The target is a signal transduction histidine kinase internal region domain-containing protein from Chloroflexota.

Target sequence: MFRYALAGSERGQVPLEEELSFVDDYLEIEHARFGERLQITRDIDPQALSVPVPSLILQPLVENAVRHSHGEDGRVALDIRVEVVDEGVRITVADQGPGMPPGYRIGDSPGHGLRNVDERLRKTYGRGLEVRVNEPRGTAVIIFISA

Starting nanobody, numbered sequentially along the chain: QVQLQESGGGLVQAGGSLRLSCAASGNVFRIILAGWYRQAPGKERELVASIFSSGSTDYADSVKGRFTISRDNAKNTVYLQMNSLKPEDTAVYYCAALVLYLVDPETLDPGIEDYWGQGTQVTVSS

Folding the sequences together gives this model.
């Protein structure tokens, strides 16, 4: 795949800032589709912006959140959080949709986006996606990037 | 769908300059990440330069200081300015890009795919 090699890295990594810029470009289209129904909040630690991440690691999480964040009356609410933690960076994409059914597994989602991200993370860092219940409602999908 | 077309290659004497262009056509919303690769006969394809939508760039050591990648988002075009050319720069140069495009422009359905151009020959004579 060209996109994994384009970063000039043998591992296909890009600064997190570039991945977030790509997410912003995608969300620009979604804002045109949903208008005022789309609400996005961000809390991004600027110290994490230069951290290398695999290219296109966040995009599937954001696409999934938009797809599954249909709350009451078609509103789409999502939160993107980036935190510097002890030995790395924790990235959370959370929605306020109906949440995942009990016993949910990564492979249960339509398509292959989250499954591919999970596989790439396990290969690169030894640790896949985490999926949690979001408070007060919805789903949180979490990526940990180790140094 | 989306297509990439390179132009600007040709024959030039050592020490000369060329400017390559790569234009994306189709329902392109934005080029997210683009780069130039080159392949000399009998050699592996190598990344020469890349540019992100933010404008950040990266270069192979062999071209640093001589080549400059740039972009024009309004024209969906990426450029490679090649100065102080050497015979070892002789190769087919390929544009490649990760493109955010509209699968259906009426519904604004987004798609993301990578594309390659067909290549343009650069020949640097001594």
């Amino acid at each position: 795949m060209f996109r994994y090699a384009l970063a000039g890295s043998e591992r296909g990594q890009v600064p997190l800032e570039e991945e977030l810029s790509f997410v912003d470009d995608y969300l620009e289209i979604e804002h045109a589709r949903f208008g005022e129904r789309l609400q996005i909040t961000r809390d991004i630690d600027p110290q994490a912006l230069s951290v290398p991440v695999p290219s296109l690691i966040l995009q599937p999480l954001v696409e999934n959140a938009v797809r599954h964040s249909h709350g009451e009356d078609g509103r789409v609410a999502l939160d993107i959080r980036v935190e510097v933690v002890d030995e790395g960076v924790r990235i959370t994409v959370a929605d306020q949709g109906p949440g995942m059914p009990p016993g949910y597994r990564i492979g249960d989602s339509p398509g292959h986006g989250l499954r591919n991200v999970d596989e790439r993370l396990r290969k690169t860092y030894g640790r896949g996606l985490e999926v949690r219940v979001n408070e007060p409602r919805g789903t949180a999908v979490i990526i940990f990037i180790s140094a | 769908q989306v297509q990439l077309q390179e132009s600007g290659g040709g024959l030039v004497q050592a020490g000369g300059s060329l400017r390559l262009s790569c234009a994306a056509s189709g329902n392109v919303f934005r080029i997210i990440l683009a780069g130039w690769y080159r392949q000399a006969p009998g050699k592996e394809r190598e990344l020469v330069a890349s540019i992100f939508s933010s404008g950040s760039t990266d270069y192979a050591d062999s071209v640093k200081g001589r080549f400059t990648i740039s972009r024009d988002n309004a024209k969906n075009t990426v450029y490679l300015q090649m100065n102080s050319l050497k015979p070892e720069d002789t190769a087919v140069y390929y544009c490649a890009a990760l493109v955010l495009y509209l699968v259906d422009p009426e519904t604004l359905d987004p798609g993301i795919e990578d594309y390659w151009g067909q290549g343009t020959q650069v020949t640097v004579s001594s």

All structures and binding outcomes here are predictions from modelled complexes, not measurements.

## Design 1: S53T and D58Y

In the binder's CDR2, Ser53 hydrogen-bonds to target Ser21, and Asp58 grazes target Gly8. With S53T and D58Y, the modelled interface is essentially unchanged. Thr53 trades the hydrogen bond for packing against target Phe22, perhaps an even exchange, and Tyr58 rests on Gly8. The starting nanobody remains the working design.

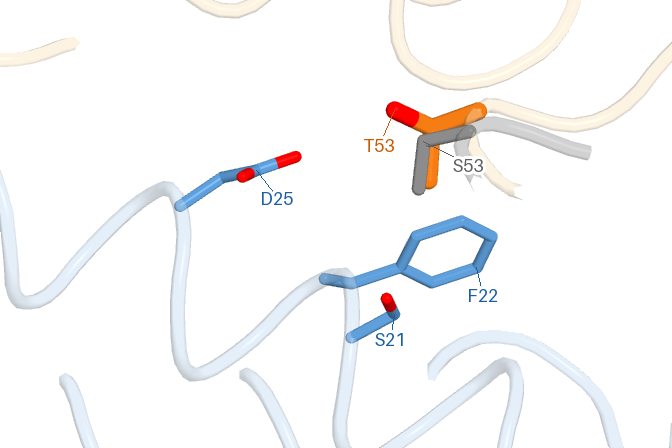
S53T beside target Ser21, Phe22 and Asp25, with the old side chain gray, the new one orange and target residues blue. Each close-up shows one of several predicted models, with close polar atoms joined by dashes; some don't hold up in repeat predictions, and the text doesn't count them.

## Design 2: R30Q and S50F

Binder Arg30, in CDR1, forms salt bridges with target Asp25 and Glu28, while CDR2 Ser50 brushes target Leu6. The modelled interface deteriorates, and both mutations are dropped. Gln30 offers only a hydrogen bond to Asp25, and the lost charge pairing probably outweighs Phe50's packing against target Leu6 and Arg11.

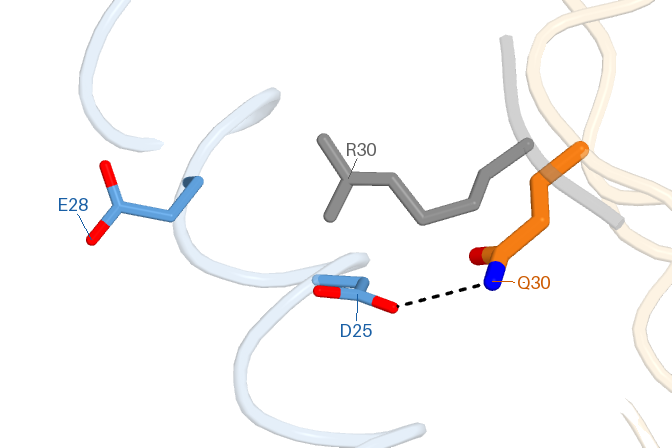
R30Q with target Asp25 and Glu28.

## Design 3: I32L and S53K

CDR1 Ile32 lies against Phe22 and Asp25 on a target helix, whose Ser21 bonds to binder Ser53. The pair improves the modelled interface and enters the working design. Leu32 keeps the same partners. Lys53 retains the hydrogen bond and adds a salt bridge to Asp25, a plausible gain on this acidic helix.

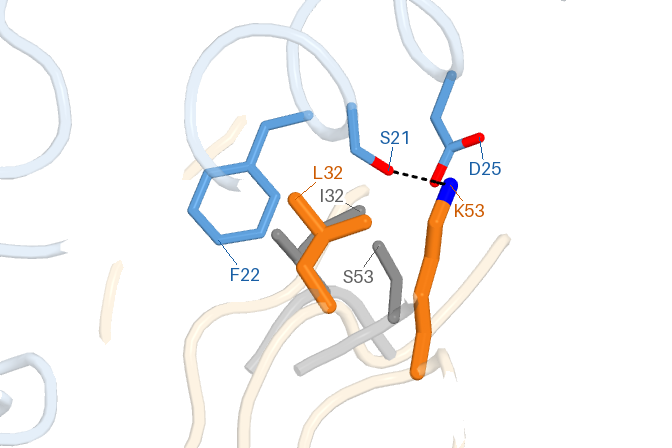
S53K and I32L with target Ser21, Phe22 and Asp25.

## Design 4: R30K and L98Q

Binder Arg30 pairs with target Asp25 and Glu28, and CDR3 Leu98 contacts target Leu56. The modelled interface deteriorates sharply, so neither mutation is kept. Lys30 reaches only Asp25, while Gln98 places a polar amide against target Leu6 and Leu56. Either the missing salt bridge or this polarity mismatch could be responsible.

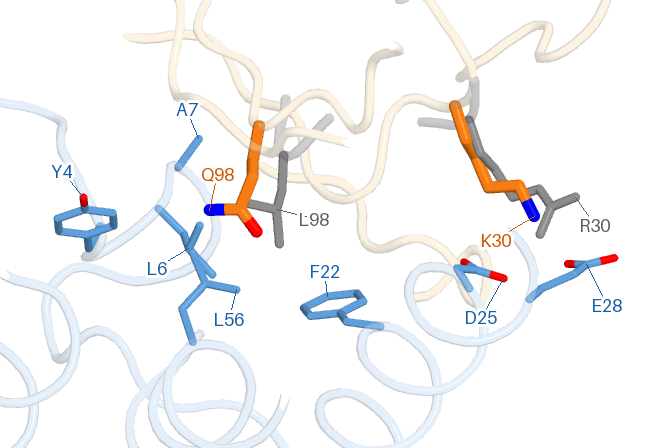
L98Q and R30K with target Leu6, Asp25, Glu28 and Leu56.

## Design 5: G111A and D114I

Neither Gly111 nor Asp114, both in CDR3, holds a stable target contact in the working design. Mutating them improves the modelled interface, and both changes are carried forward. The binder shifts, and Ile114 meets target Leu56, which likely suits a hydrophobic neighbour better than a charged one. Ala111 gains no lasting contact but may stiffen the loop.

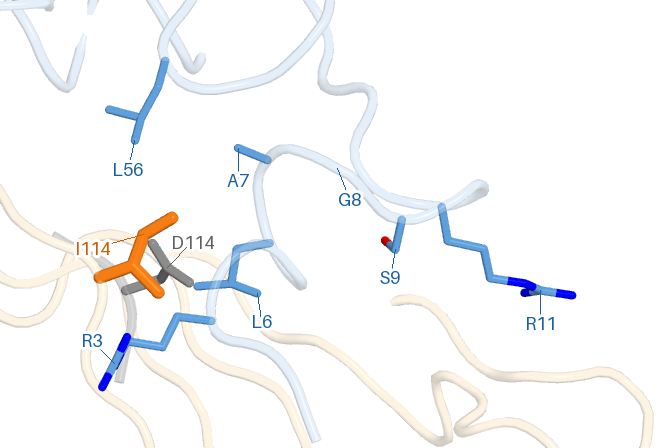
D114I with target Leu6, Ala7 and Leu56.

## Design 6: L32I and F52W

Binder Leu32 touches target Phe22 and Asp25, and CDR2 Phe52 covers target Val14, Glu18 and Phe22. Here the modelled interface deteriorates, and the working design stands. In a shifted pose, Trp52 leaves Phe22 and reaches target Ser55 and Leu56, Ile32 loses Asp25, and binder Ile114 loses Leu56. The larger ring may displace useful packing.

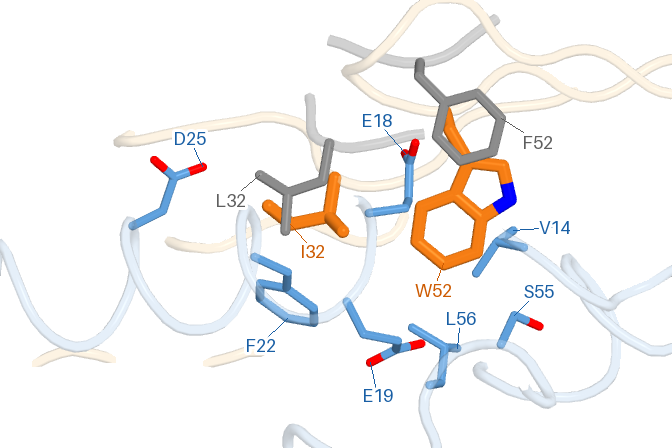
F52W and L32I with target Val14, Glu18, Phe22, Asp25 and Leu56.

## Design 7: D58Y and P110L

Binder Asp58 has no settled partner, whereas CDR3 Pro110 sits against target Tyr26, Ile29 and Glu30, its backbone bonded to target Arg67. The modelled interface deteriorates severely, and the pair is discarded. No reliable pose emerges to show new contacts. Because D58Y is tolerated in design 1, P110L is the likelier cause.

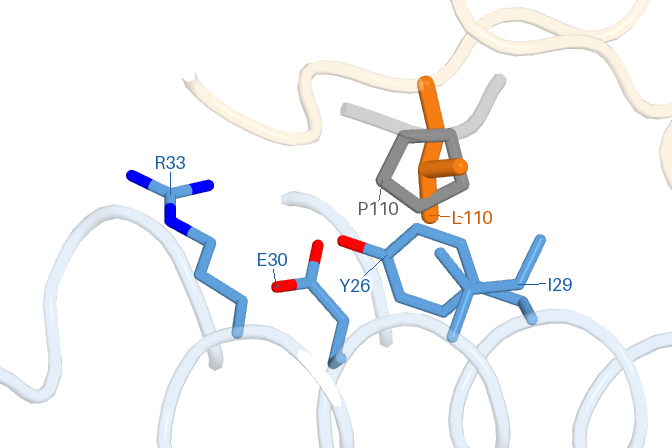
P110L with target Tyr26, Ile29, Glu30 and Arg33.

## Design 8: L100I and P110G

CDR3 Leu100 rests on target Asp25, Tyr26 and Ile29, sharing the last two with binder Pro110. A large deterioration of the modelled interface rules this design out. The binder's placement is uncertain, so contacts cannot explain the result. Glycine may loosen the loop, and isoleucine's branching may fit the helix poorly.

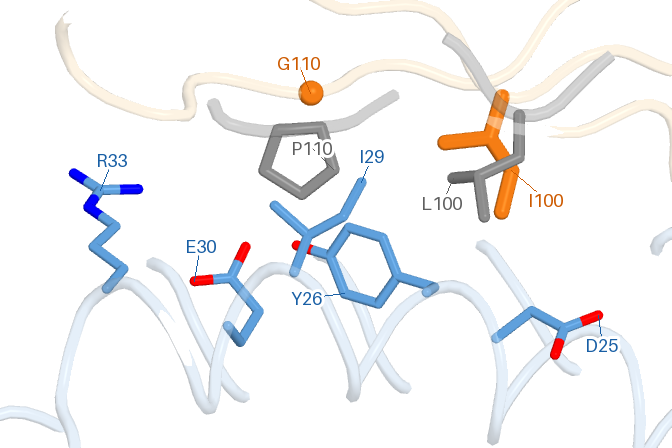
P110G and L100I with target Asp25, Tyr26, Ile29 and Glu30.

## Design 9: L98W and L100R

Binder Leu98 contacts target Phe22 and Leu56, and binder Leu100 contacts target Asp25, Tyr26 and Ile29. The modelled interface deteriorates greatly, and both leucines stay. Trp98 hydrogen-bonds to the target's Leu6 backbone, and Arg100 to its Phe22 backbone and Gln59. However, binder Phe52 loses Phe22 and binder Asp109 loses its salt bridge to target Arg33, suggesting that the added bulk disrupts the wider fit.

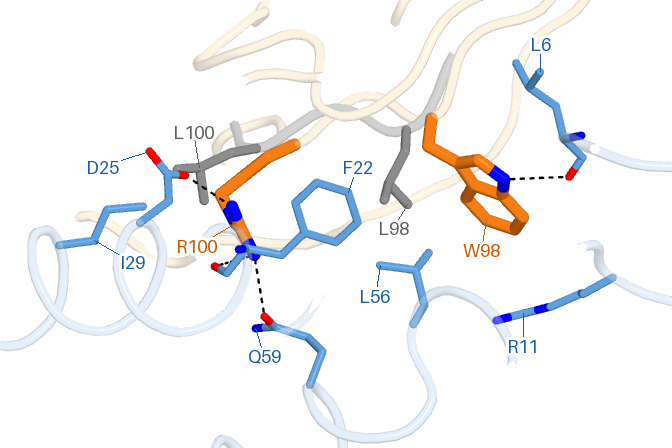
L100R and L98W with target Leu6, Phe22, Leu56 and Gln59.

## Design 10: F29W and D109Q

CDR1 Phe29 leans on target Ile29, and CDR3 Asp109 forms salt bridges with target Arg33 and Arg67. The modelled interface holds about level, and neither mutation is adopted. Trp29 keeps the Ile29 contact while Gln109 only skims Arg33, so these salt bridges may contribute little.

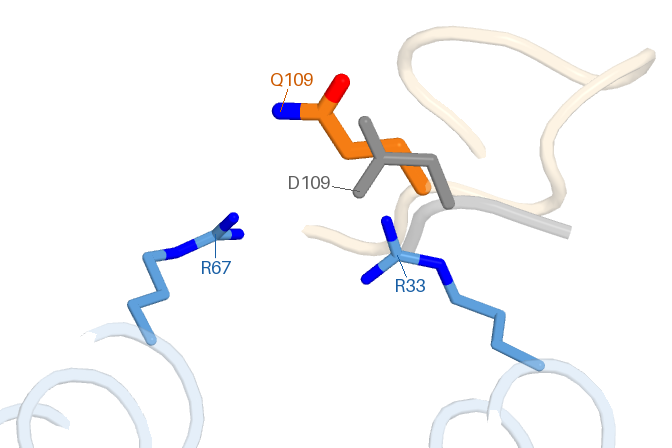
D109Q with target Arg33 and Arg67.

## Design 11: P110S and I114V

Binder Pro110 touches target Tyr26, Ile29 and Glu30, and binder Ile114 touches target Leu56. With both replaced, the modelled interface deteriorates, and the design is set aside. Ser110 retains only Ile29, and Val114 meets target Ala7 instead of Leu56. Reduced hydrophobic packing is the probable cost.

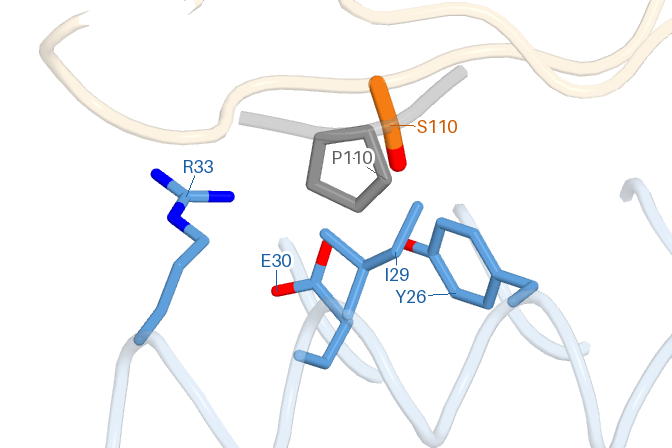
P110S with target Tyr26, Ile29, Glu30 and Arg33.

## Design 12: L32I and D58T

Binder Leu32 spans target Phe22 and Asp25, while binder Asp58 lacks a consistent contact. The modelled interface deteriorates markedly, leaving the working design in place. Thr58 scarcely reaches target Arg11. As in design 6, the pose moves, Ile32 loses Asp25 and binder Ile114 loses target Leu56, which points toward the shared L32I.

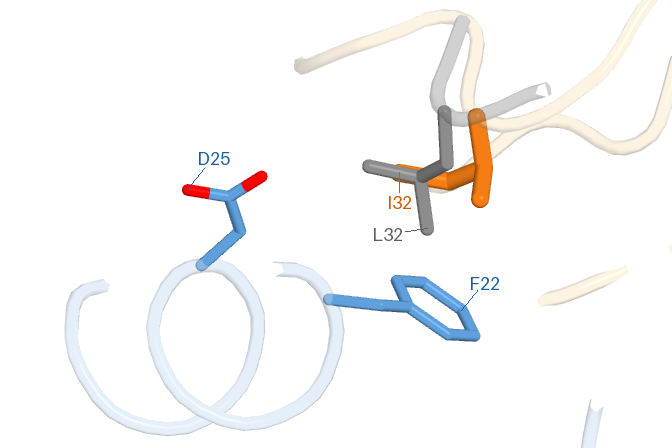
L32I with target Phe22 and Asp25.

## Design 13: S54E and P110Y

CDR2 Ser54 lightly touches target Glu18, and binder Pro110 lies on target Tyr26, Ile29 and Glu30. The modelled interface deteriorates steeply, and both mutations are rejected. Glu54 bonds to target Ser21 but brings a negative charge near Glu18. Tyr110 reaches target Glu63 while giving up Tyr26 and Glu30. Repulsion and lost packing may both contribute.

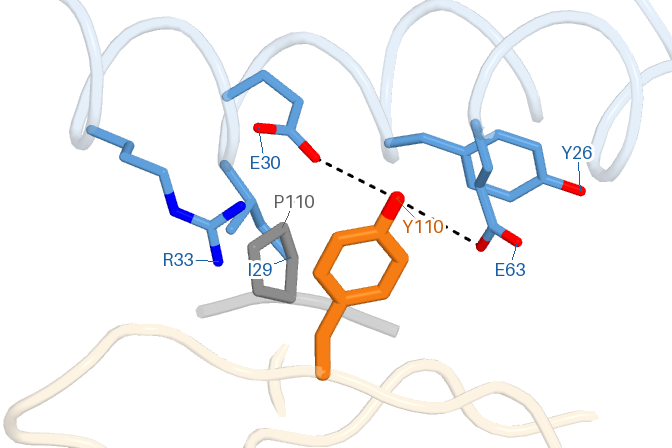
P110Y with target Tyr26, Ile29, Glu30 and Glu63.

## Design 14: S54D and L108I

Binder Ser54 grazes target Glu18, and CDR3 Leu108 packs against target Arg33. This pair is dropped because the modelled interface deteriorates. Asp54 finds no stable partner, Ile108 only brushes target Ile29 and Arg33, and binder Phe52 loses target Val14 and Phe22. An acid near Glu18 may unsettle CDR2, compounding looser packing in CDR3.

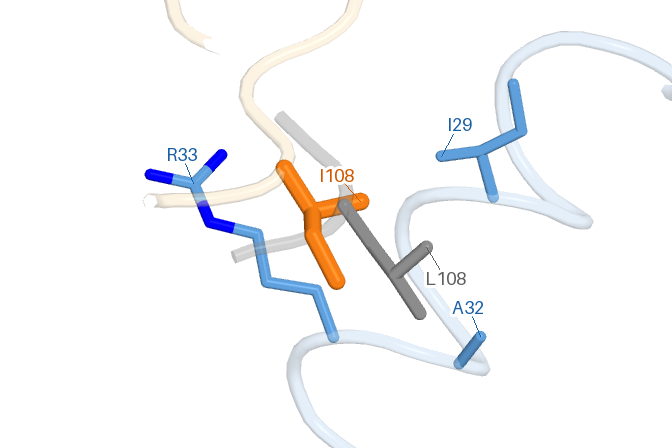
L108I with target Ile29, Ala32 and Arg33.

## Design 15: F29Y and L98I

Binder Phe29 contacts target Ile29, and binder Leu98 contacts target Phe22 and Leu56. The modelled interface improves, making this the working design. Tyr29 stays on Ile29, while Ile98 keeps Leu56 and exchanges Phe22 for target Leu6. Isoleucine may fit these two leucines more snugly, although neither mutation is tested alone.

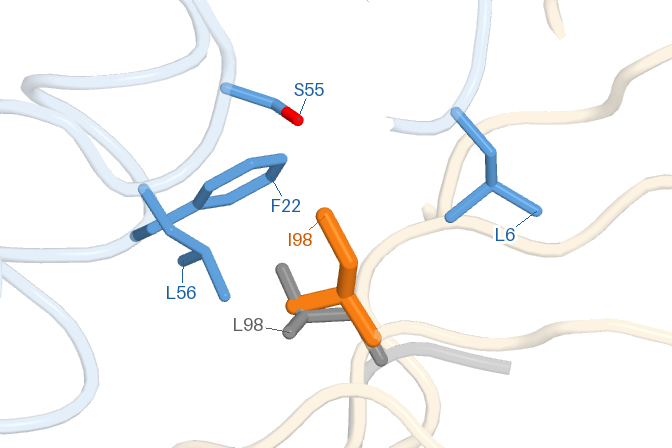
L98I with target Leu6, Phe22 and Leu56.

## Design 16: Y29S and L102F

Tyr29 in CDR1 and Leu102 in CDR3 both rest on target Ile29. Little changes in the modelled interface, so the working design is retained. Ser29 hardly reaches Ile29, but Phe102 still packs there and may compensate for the missing ring.

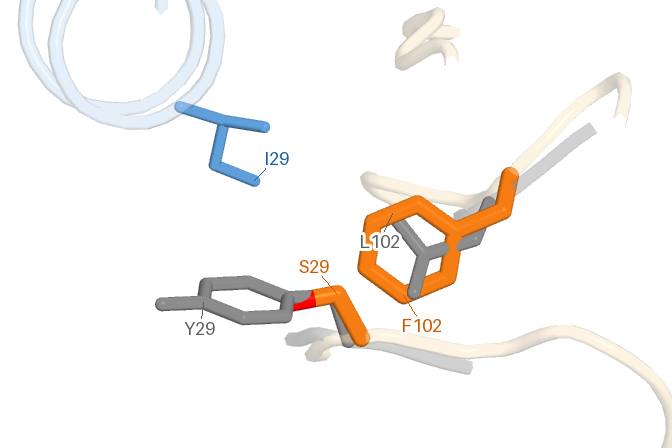
L102F and Y29S with target Ile29.

## Design 17: L108A and I112K

Binder Leu108 meets target Arg33 through packing and a backbone hydrogen bond. CDR3 Ile112 contacts target Phe22, Leu56 and Gln59, with a backbone bond to target Glu63. The modelled interface deteriorates heavily, and neither mutation is kept. The packing partners remain and Lys112 bonds to Gln59 and the Phe22 backbone, but both original backbone bonds disappear. Placing a charge beside Phe22 and Leu56 is probably costly as well.

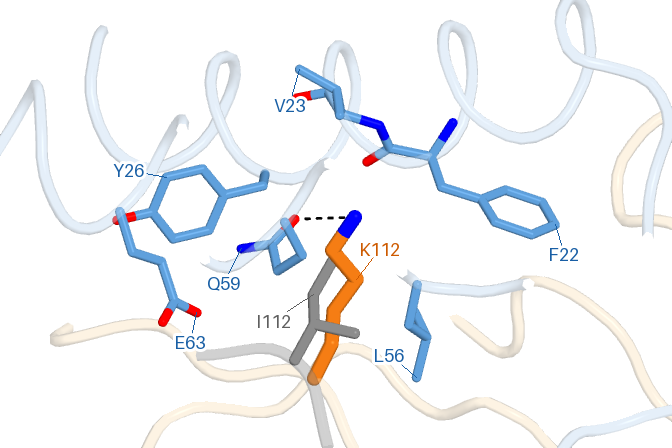
I112K with target Phe22, Leu56, Gln59 and Glu63.

## The final design

Design 15 is the best overall, carrying F29Y, I32L, S53K, L98I, G111A and D114I. Its interface is confidently modelled and greatly improved over the start.

Final sequence: QVQLQESGGGLVQAGGSLRLSCAASGNVYRILLAGWYRQAPGKERELVASIFKSGSTDYADSVKGRFTISRDNAKNTVYLQMNSLKPEDTAVYYCAAIVLYLVDPETLDPAIEIYWGQGTQVTVSS

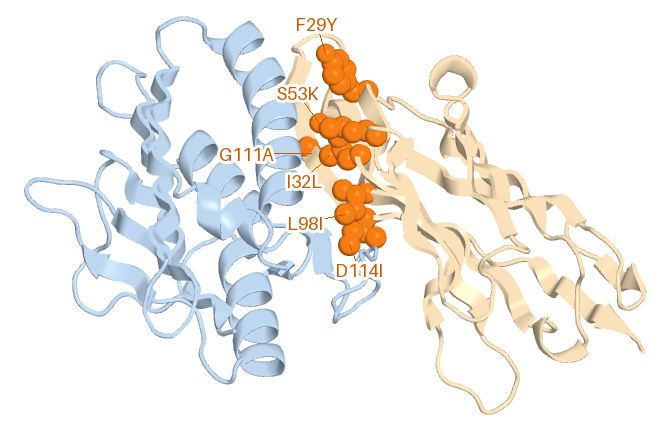
The final complex, with the target pale blue, the binder pale orange and side chains that differ from the start as orange spheres.

## What the target wants

The predictions favor a hydrophobic core of closely fitting shapes, although paired mutations make each position's preference an inference. Binder Ile98, Ile112 and Ile114 gather around target Leu56, and binder Leu32 and Phe52 cover target Phe22. Binder Leu100 and Pro110 lie on target Tyr26 and Ile29, with binder Leu108 against target Arg33. Positive side chains, binder Arg30 and Lys53, complement target Asp25. Binder positions 29, 102 and 109 appear more tolerant.

The predictions disfavor replacing binder Pro110, returning to isoleucine at 32, or placing an acid at 54 near target Glu18. They also argue against polar or charged side chains at binder positions 98, 100 and 112, and against tryptophan at 52 or 98, even where new hydrogen bonds form.